# Nanobody mutations against a bacterial phosphohexomutase domain

The target is a bacterial alpha-D-phosphohexomutase C-terminal domain-containing protein.

Target sequence: MLNYSLFPSSGEINSKLDHPKAAIDRVFLAYEAAAENIDYTDGISMEFADWRFNLRSSNTEPVVRLNVESRGDEALMQEKITAILALLRG

Starting nanobody, numbered sequentially rather than by an antibody scheme: QVQLVESGGGMVQPGGSLRLSCAASGFTVGNQAMSWVRRAPGKGPEWVSTILPFSLDTYYADSVKGRFTISRDNAKNTLYLQMNSLKPEDTALYYCARLSQTPLVGLRPVHWGQGTQVTVSS

In silico complex, binder last:
Amino acid sequence: MLNYSLFPSSGEINSKLDHPKAAIDRVFLAYEAAAENIDYTDGISMEFADWRFNLRSSNTEPVVRLNVESRGDEALMQEKITAILALLRG
Amino acid sequence: QVQLVESGGGMVQPGGSLRLSCAASGFTVGNQAMSWVRRAPGKGPEWVSTILPFSLDTYYADSVKGRFTISRDNAKNTLYLQMNSLKPEDTALYYCARLSQTPLVGLRPVHWGQGTQVTVSS
């Protein structure tokens, strides 16, 4: 049976933060220049050559939600999850 | 095409007030870190103020804190600088800037307008 390329995905990662929108600023500013495409219709979605993320805040809770996906590269996905979570907690 | 057009400059006596405007097109002001930068006669550019896109946190150079207020109106796609208690030292050409971050040096201007002149003299 042949296997095709997988797109590893984190699913939704929730972070409870004192200042969700300031945390989103930090992530946006760190990645904006490098992004190949940015969409603002559901929070912030950024696409890169081999990975992408979506980041959004809750209107009702002090929570930021992160989703990360990569093109067949689990290590890349985990690296970016770790980096983005560090920026969110900054 | 990105355009930034500053207006609202003029001549004013010390202690006076002015409100600068920066009309933007080709991008949404509310999605960008935006800044005011000024250039006094014979000097290089001096950062004045920045507003962040999502938190709306504001930052000011020490020389203008308490006197200047940056703000924006997303419906008009316009950035503002309210300048109060103006001093002769505030005489400069004021530019509106769209910023982008570099990892080591922070936010840097990537687009500017032509500027609007502010002259503070007796």
């Amino acid at each position: 049976m042949l296997n095709y390329s997988l797109f590893p995905s984190s699913g939704e990662i929730n972070s409870k933060l004192d200042h969700p929108k300031a945390a989103i600023d930090r992530v946006f500013l760190a990645y904006e220049a490098a992004a190949e495409n940015i969409d603002y219709t559901d929070g912030i979605s950024m696409e890169f050559a081999d990975w992408r993320f979506n980041l959004r805040s809750s209107n009702t809770e002090p929570v930021v939600r992160l989703n990360v996906e990569s093109r067949g590269d689990e290590a890349l996905m985990q690296e970016k999850i770790t980096a983005i979570l560090a920026l969110l907690r900054g | 095409q990105v355009q930034l057009v500053e207006s609202g400059g003029g001549m004013v006596q010390p202690g006076g007030s002015l409100r600068l405007s920066c009309a933007a097109s080709g991008f949404t002001v509310g999605n960008q870190a935006m800044s005011w930068v000024r250039r006094a006669p014979g000097k290089g550019p001096e950062w004045v103020s920045t507003i962040l896109p999502f938190s709306l946190d504001t930052y000011y150079a020490d020389s203008v804190k308490g006197r200047f207020t940056i703000s924006r109106d997303n419906a008009k796609n316009t950035l503002y600088l309210q300048m109060n208690s103006l001093k002769p030292e505030d005489t400069a050409l004021y530019y509106c800037a769209r910023l982008s971050q570099t990892p080591l040096v922070g936010l840097r201007p990537v687009h500017w307008g032509q500027g609007t002149q502010v002259t503070v003299s007796s």

Every structure and outcome here is a model's prediction, not a laboratory measurement.

1. What does Leu52Lys, in the binder's CDR2 loop, do? Prediction: computed binding goes down. Leu52 rests against target Asp25, whereas the lysine candidate has no reliable bound pose. Lysine beside aspartate might suggest a salt bridge, but binder Phe54 and Ser55 already hydrogen-bond to Asp25, and a long, charged newcomer may disturb that arrangement.

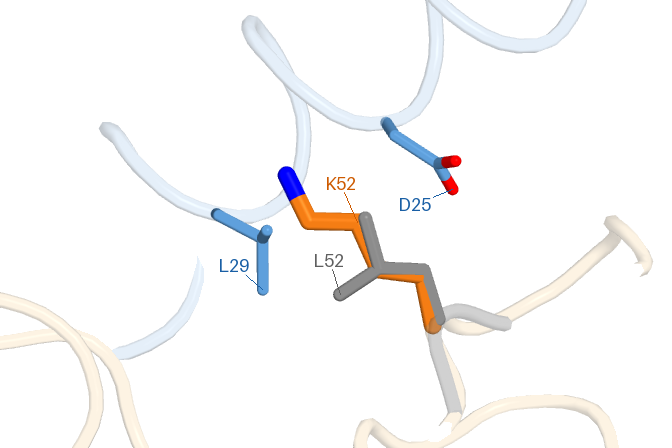
Leu52Lys laid onto the earlier pose near target Asp25 and Leu29, with the old side chain gray, the new one orange and target residues blue. In every panel, a dashed line is a polar contact in that particular model; some don't hold up in repeat predictions, and the text doesn't count them.

2. What happens when Gln101Gly removes a side chain from CDR3? Prediction: computed binding goes up, and this candidate becomes the current lead. Gln101 lies against target Leu29, which glycine only grazes, but binder Pro103 now meets target Ala30. Glycine's small size and flexibility may let the loop settle closer to the helix.

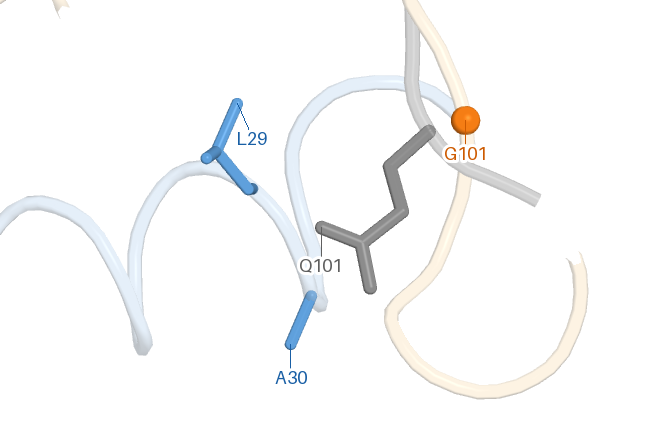
Gln101Gly beside target Leu29 and Ala30.

3. How does Gln32His in CDR1 fare? Prediction: the mutation is computed to be favorable and is kept. The glutamine only brushes target Phe28, Glu32 and Tyr40, while histidine hydrogen-bonds to target Glu32, as the backbone of binder Gly101 now does too. That glutamate gives up its salt bridge with binder Arg98 and its hydrogen bond with binder Ser100, and binder Pro103 eases away from target Ala30. The new partners may suit the carboxylate's geometry well enough to outweigh those losses.

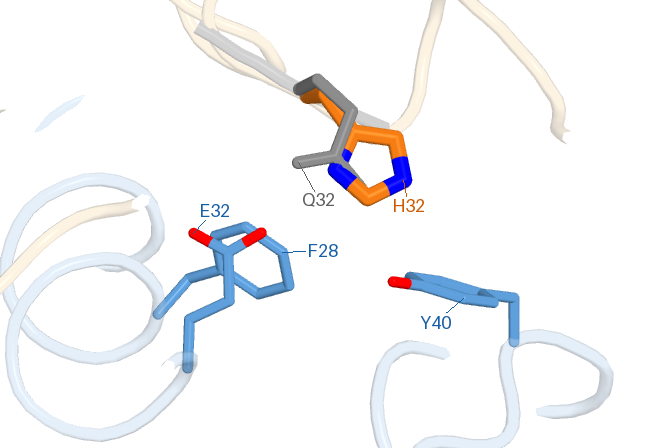
Binder mutation Gln32His with target Phe28, Glu32 and Tyr40.

4. What follows from Leu107Tyr, which puts an aromatic ring in CDR3? Prediction: computed binding goes down sharply. Leu107 makes a hydrophobic contact with target Leu29, and with tyrosine the binder can no longer be placed with confidence. The larger, stiffer side chain probably fits poorly where the leucines meet.

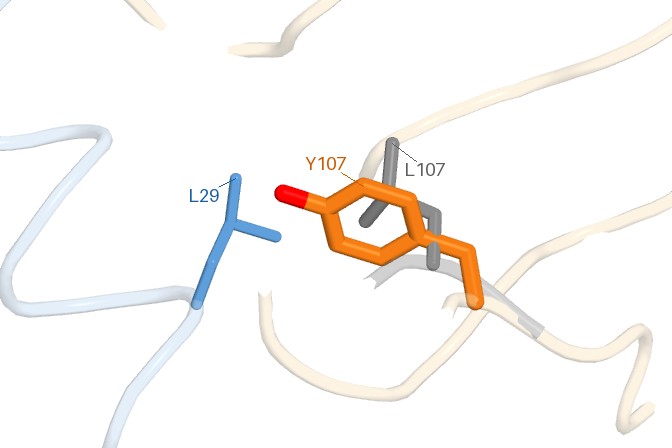
Leu107Tyr next to target Leu29.

5. What does lengthening a polar CDR3 side chain with Ser100Gln do? Prediction: computed binding goes up, so the mutation joins the current lead. Serine hardly reaches target Glu32 and Ala33, but glutamine lies against both. A backbone-to-backbone hydrogen bond also forms between binder Gly101 and target Ala33, suggesting that the added reach helps seat the loop.

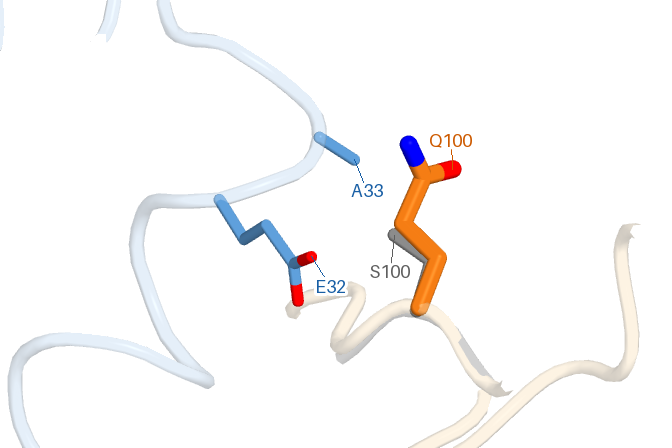
Ser100Gln alongside target Glu32 and Ala33.

6. How does Asp57Ile, trading a charge for a hydrophobic group in CDR2, turn out? Prediction: it is computed to be strongly unfavorable. Asp57 makes only glancing contact with target Ala22, yet the isoleucine candidate lacks a dependable pose. So faint a contact does not explain the drop; the loop, as it stands, may accommodate a branched residue badly.

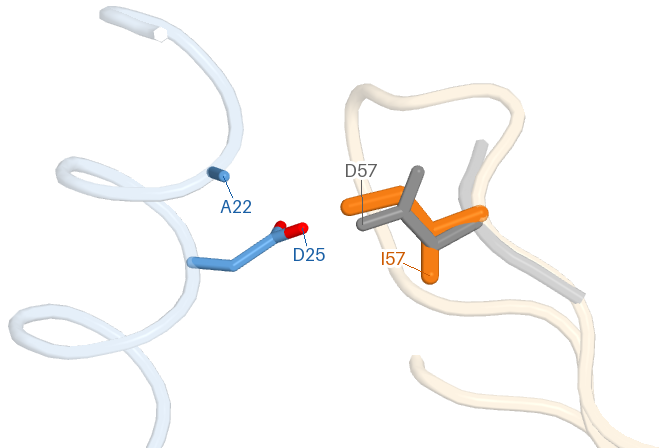
Asp57Ile laid onto the earlier pose, with target Ala22 and Asp25.

7. What is the effect of Leu99Tyr in CDR3? Prediction: computed binding stays about the same, and the current lead keeps leucine. Either side chain just skims target Glu32, so the ring and hydroxyl appear to have little to engage.

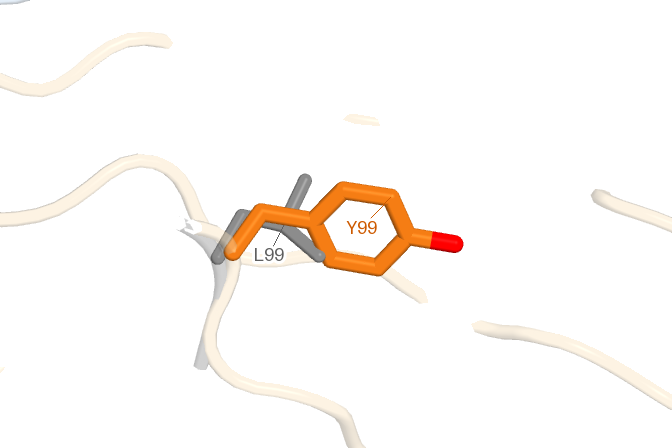
Leu99Tyr, with no target residue close enough to draw.

8. What if Phe54Arg replaces a CDR2 ring with a positive charge? Prediction: computed binding goes down steeply. Phe54 nestles among target Ile24, Asp25, Phe28 and Ile44, and its backbone hydrogen-bonds to Asp25. With arginine, no trustworthy pose emerges. Despite the nearby aspartate, this patch is mostly hydrophobic, and burying a charge there is likely costly.

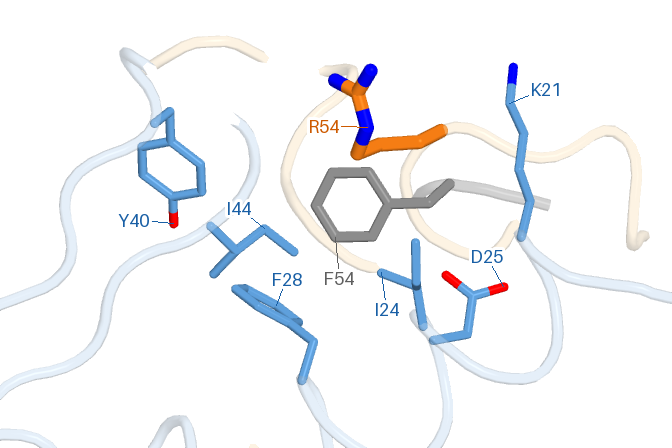
Phe54Arg laid onto the earlier pose among target Lys21, Ile24, Asp25, Phe28, Tyr40 and Ile44.

9. How does Asn31Ser, a smaller polar residue in CDR1, compare? Prediction: the swap is computed to be unfavorable. Both asparagine and serine sit against target Tyr40, so the contacts alone do not account for the difference. Asparagine's amide may simply cover the ring better.

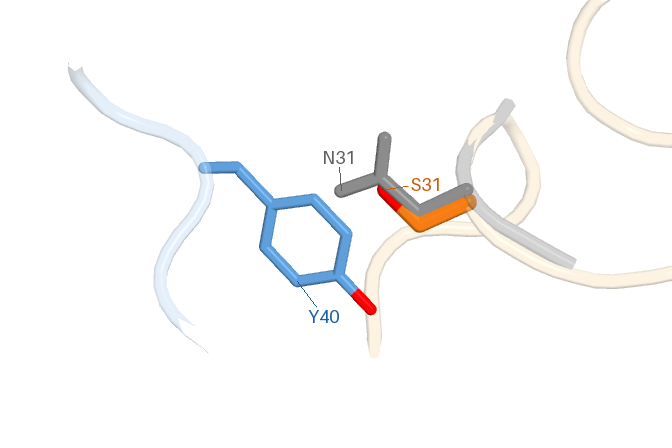
Asn31Ser beside target Tyr40.

10. What does adding a hydroxyl to the CDR2 ring with Phe54Tyr do? Prediction: computed binding goes down by a large margin. Phenylalanine's fit against target Ile24, Asp25, Phe28 and Ile44 gives way to an uncertain pose. Together with the arginine candidate, this suggests a snug site that accepts neither extra length nor a polar tip.

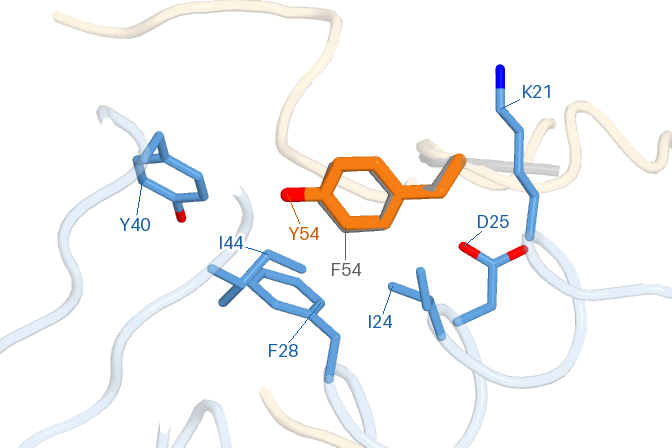
Phe54Tyr laid onto the earlier pose, with target Lys21, Ile24, Asp25, Phe28, Tyr40 and Ile44.

11. What happens when Gln100Asn keeps the CDR3 amide but shortens its side chain? Prediction: computed binding goes down. Asparagine still contacts target Glu32 but loses Ala33, and the backbone hydrogen bond between binder Gly101 and target Ala33 disappears. Serine also falls short here, so reach seems to matter more than the amide alone.

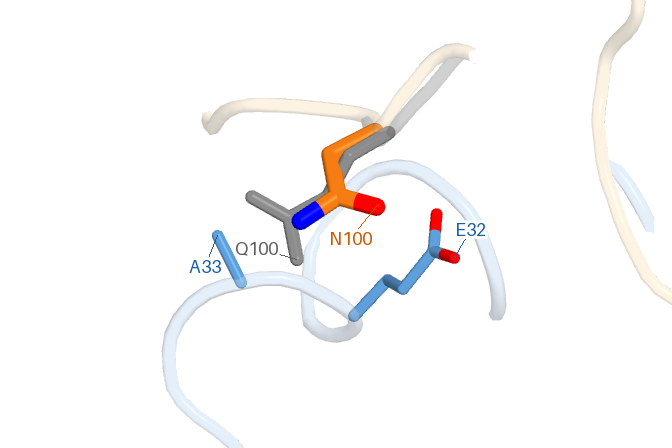
Gln100Asn near target Glu32 and Ala33.

12. How does Leu52Asn, a polar residue of similar size in CDR2, fare? Prediction: it is computed to be highly unfavorable. Asparagine keeps leucine's contact with target Asp25, but binder Phe54 no longer rests against that residue. This modest shift explains the drop only in part. Since lysine also fares poorly, a nonpolar side chain here may help shape the loop.

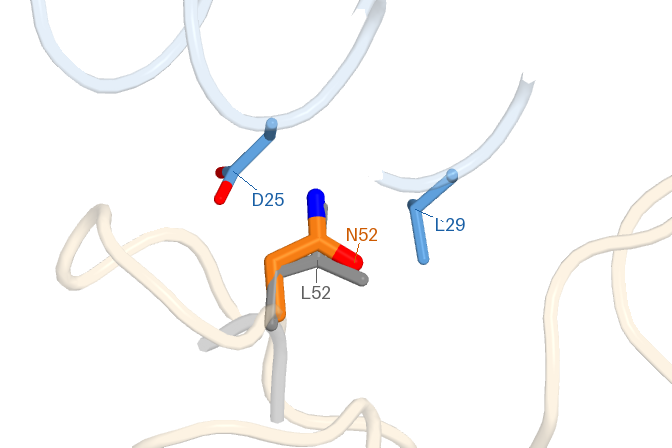
Leu52Asn with target Asp25 and Leu29.

13. What comes of trimming a CDR2 side chain away with Leu56Gly? Prediction: computed binding goes up, and this candidate takes over as the current lead. Neither residue holds a steady contact with the target, so the effect looks indirect. Binder Phe54 gains contact with target Tyr40, while binder Leu52 loses its contact with target Asp25. Glycine may permit a backbone turn that seats the phenyl ring better.

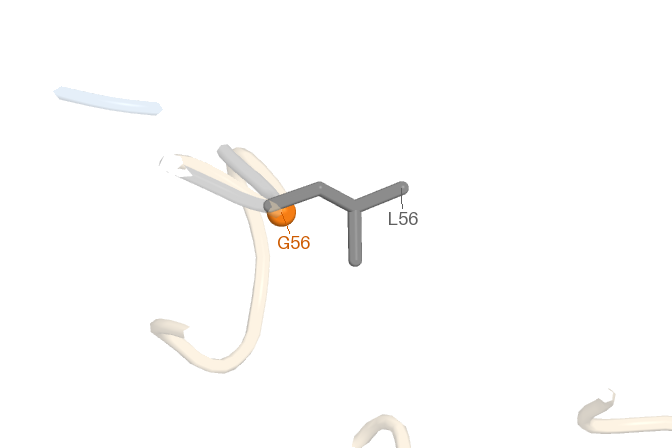
Leu56Gly, with no target residue near enough to show.

14. What does the same substitution do in CDR3, as Leu104Gly? Prediction: computed binding is essentially unchanged, and the mutation is not carried forward. Neither leucine nor glycine engages the target consistently, and this time no neighboring contacts shift. Added flexibility seems useful only in particular places.

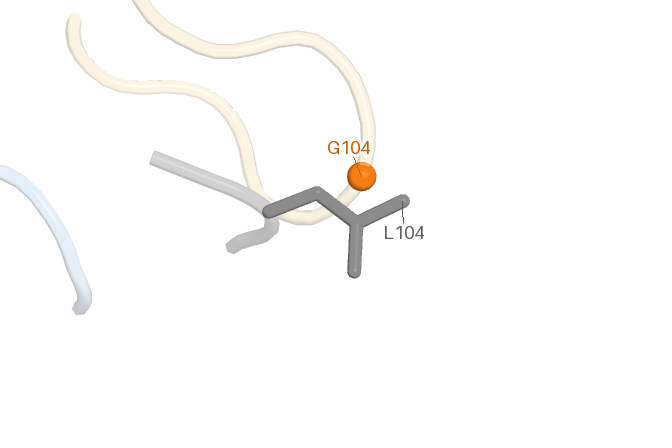
Leu104Gly, with no target residue within drawing range.

15. How does Asp57Ile fare now that its CDR2 neighbor is Gly56? Prediction: it is computed to be roughly neutral, so Asp57 stays. Isoleucine, like aspartate, only grazes target Ala22. Binder Pro53 picks up target Leu29, while binder Phe54 stops leaning on target Asp25. Only Leu56Gly separates this candidate from candidate 6, where the predicted penalty is large, so glycine may give the loop freedom to absorb a branched neighbor.

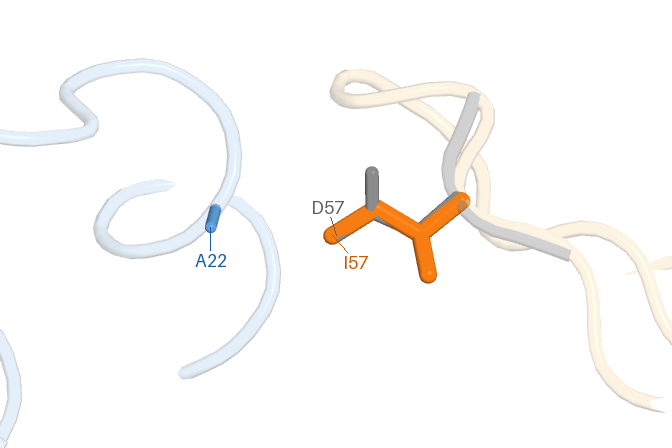
Asp57Ile beside target Ala22.

16. What is the result of Pro103Trp, which brings a bulky indole into CDR3? Prediction: computed binding goes down a long way. Proline lightly touches target Ala30, while tryptophan finds no lasting contact. Target Glu32 regains its salt bridge with binder Arg98 and accepts a hydrogen bond from binder Gln100, but loses its bond to the Gly101 backbone. Gln100 also leaves target Ala33. Proline probably supports a loop shape worth more than the new polar contacts.

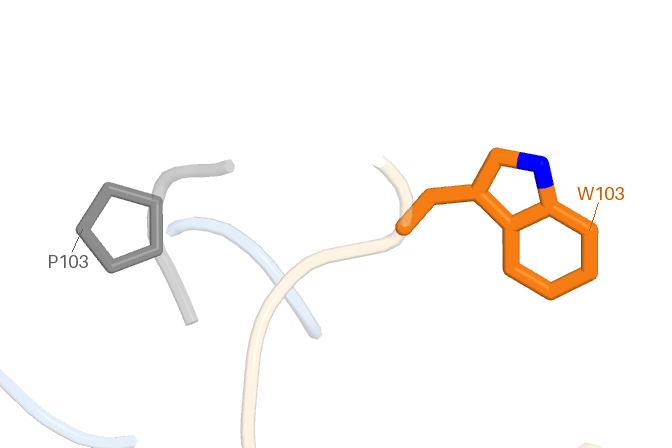
Pro103Trp, with the old binder laid onto the new pose and no target residue close enough to draw.

The best design overall is candidate 13, which carries Gln32His, Leu56Gly, Ser100Gln and Gln101Gly. Its computed binding is far better than the starting nanobody's, and its interface is predicted with confidence.

Final sequence: QVQLVESGGGMVQPGGSLRLSCAASGFTVGNHAMSWVRRAPGKGPEWVSTILPFSGDTYYADSVKGRFTISRDNAKNTLYLQMNSLKPEDTALYYCARLQGTPLVGLRPVHWGQGTQVTVSS

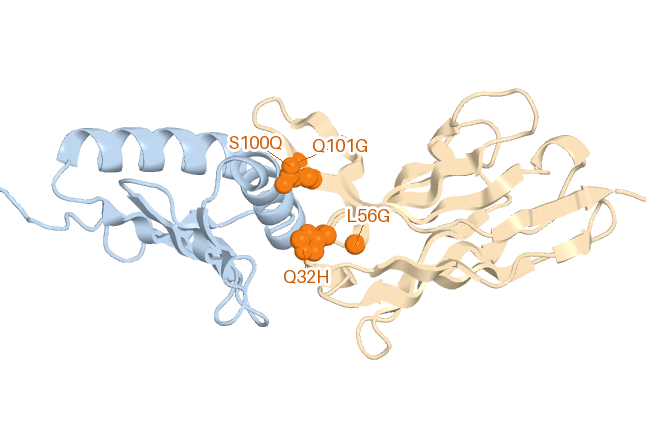
The final complex, with the target pale blue, the binder pale orange and the side chains that differ from the start as orange spheres.

What does this target want from a binder? In CDR2, the predictions favor phenylalanine at position 54, set into the hydrophobic patch of target Ile24, Phe28, Tyr40 and Ile44. Binder Pro53 lies against target Asp25 and Phe28, and the small, polar Ser55 meets target Lys21 and Ala22 while joining the Phe54 backbone in hydrogen-bonding to Asp25. Leucine at binder position 52 and glycine at 56 appear to support this arrangement.

Around target Glu32 and Ala33, the predictions favor histidine at binder position 32 as a hydrogen-bond partner, glutamine at 100 for reach, and glycine at 101, whose backbone bonds to both residues. Binder Asn31 against target Tyr40 and binder Leu107 against target Leu29 complete the interface.

On the binder, the predictions argue against a charged or hydroxyl-tipped residue at 54, polar replacements at 52, shorter side chains at 31 or 100, and bulky aromatics at 103 or 107. Isoleucine at 57 is tolerated only alongside Gly56, and the mutations tried at 99 and 104 make little difference.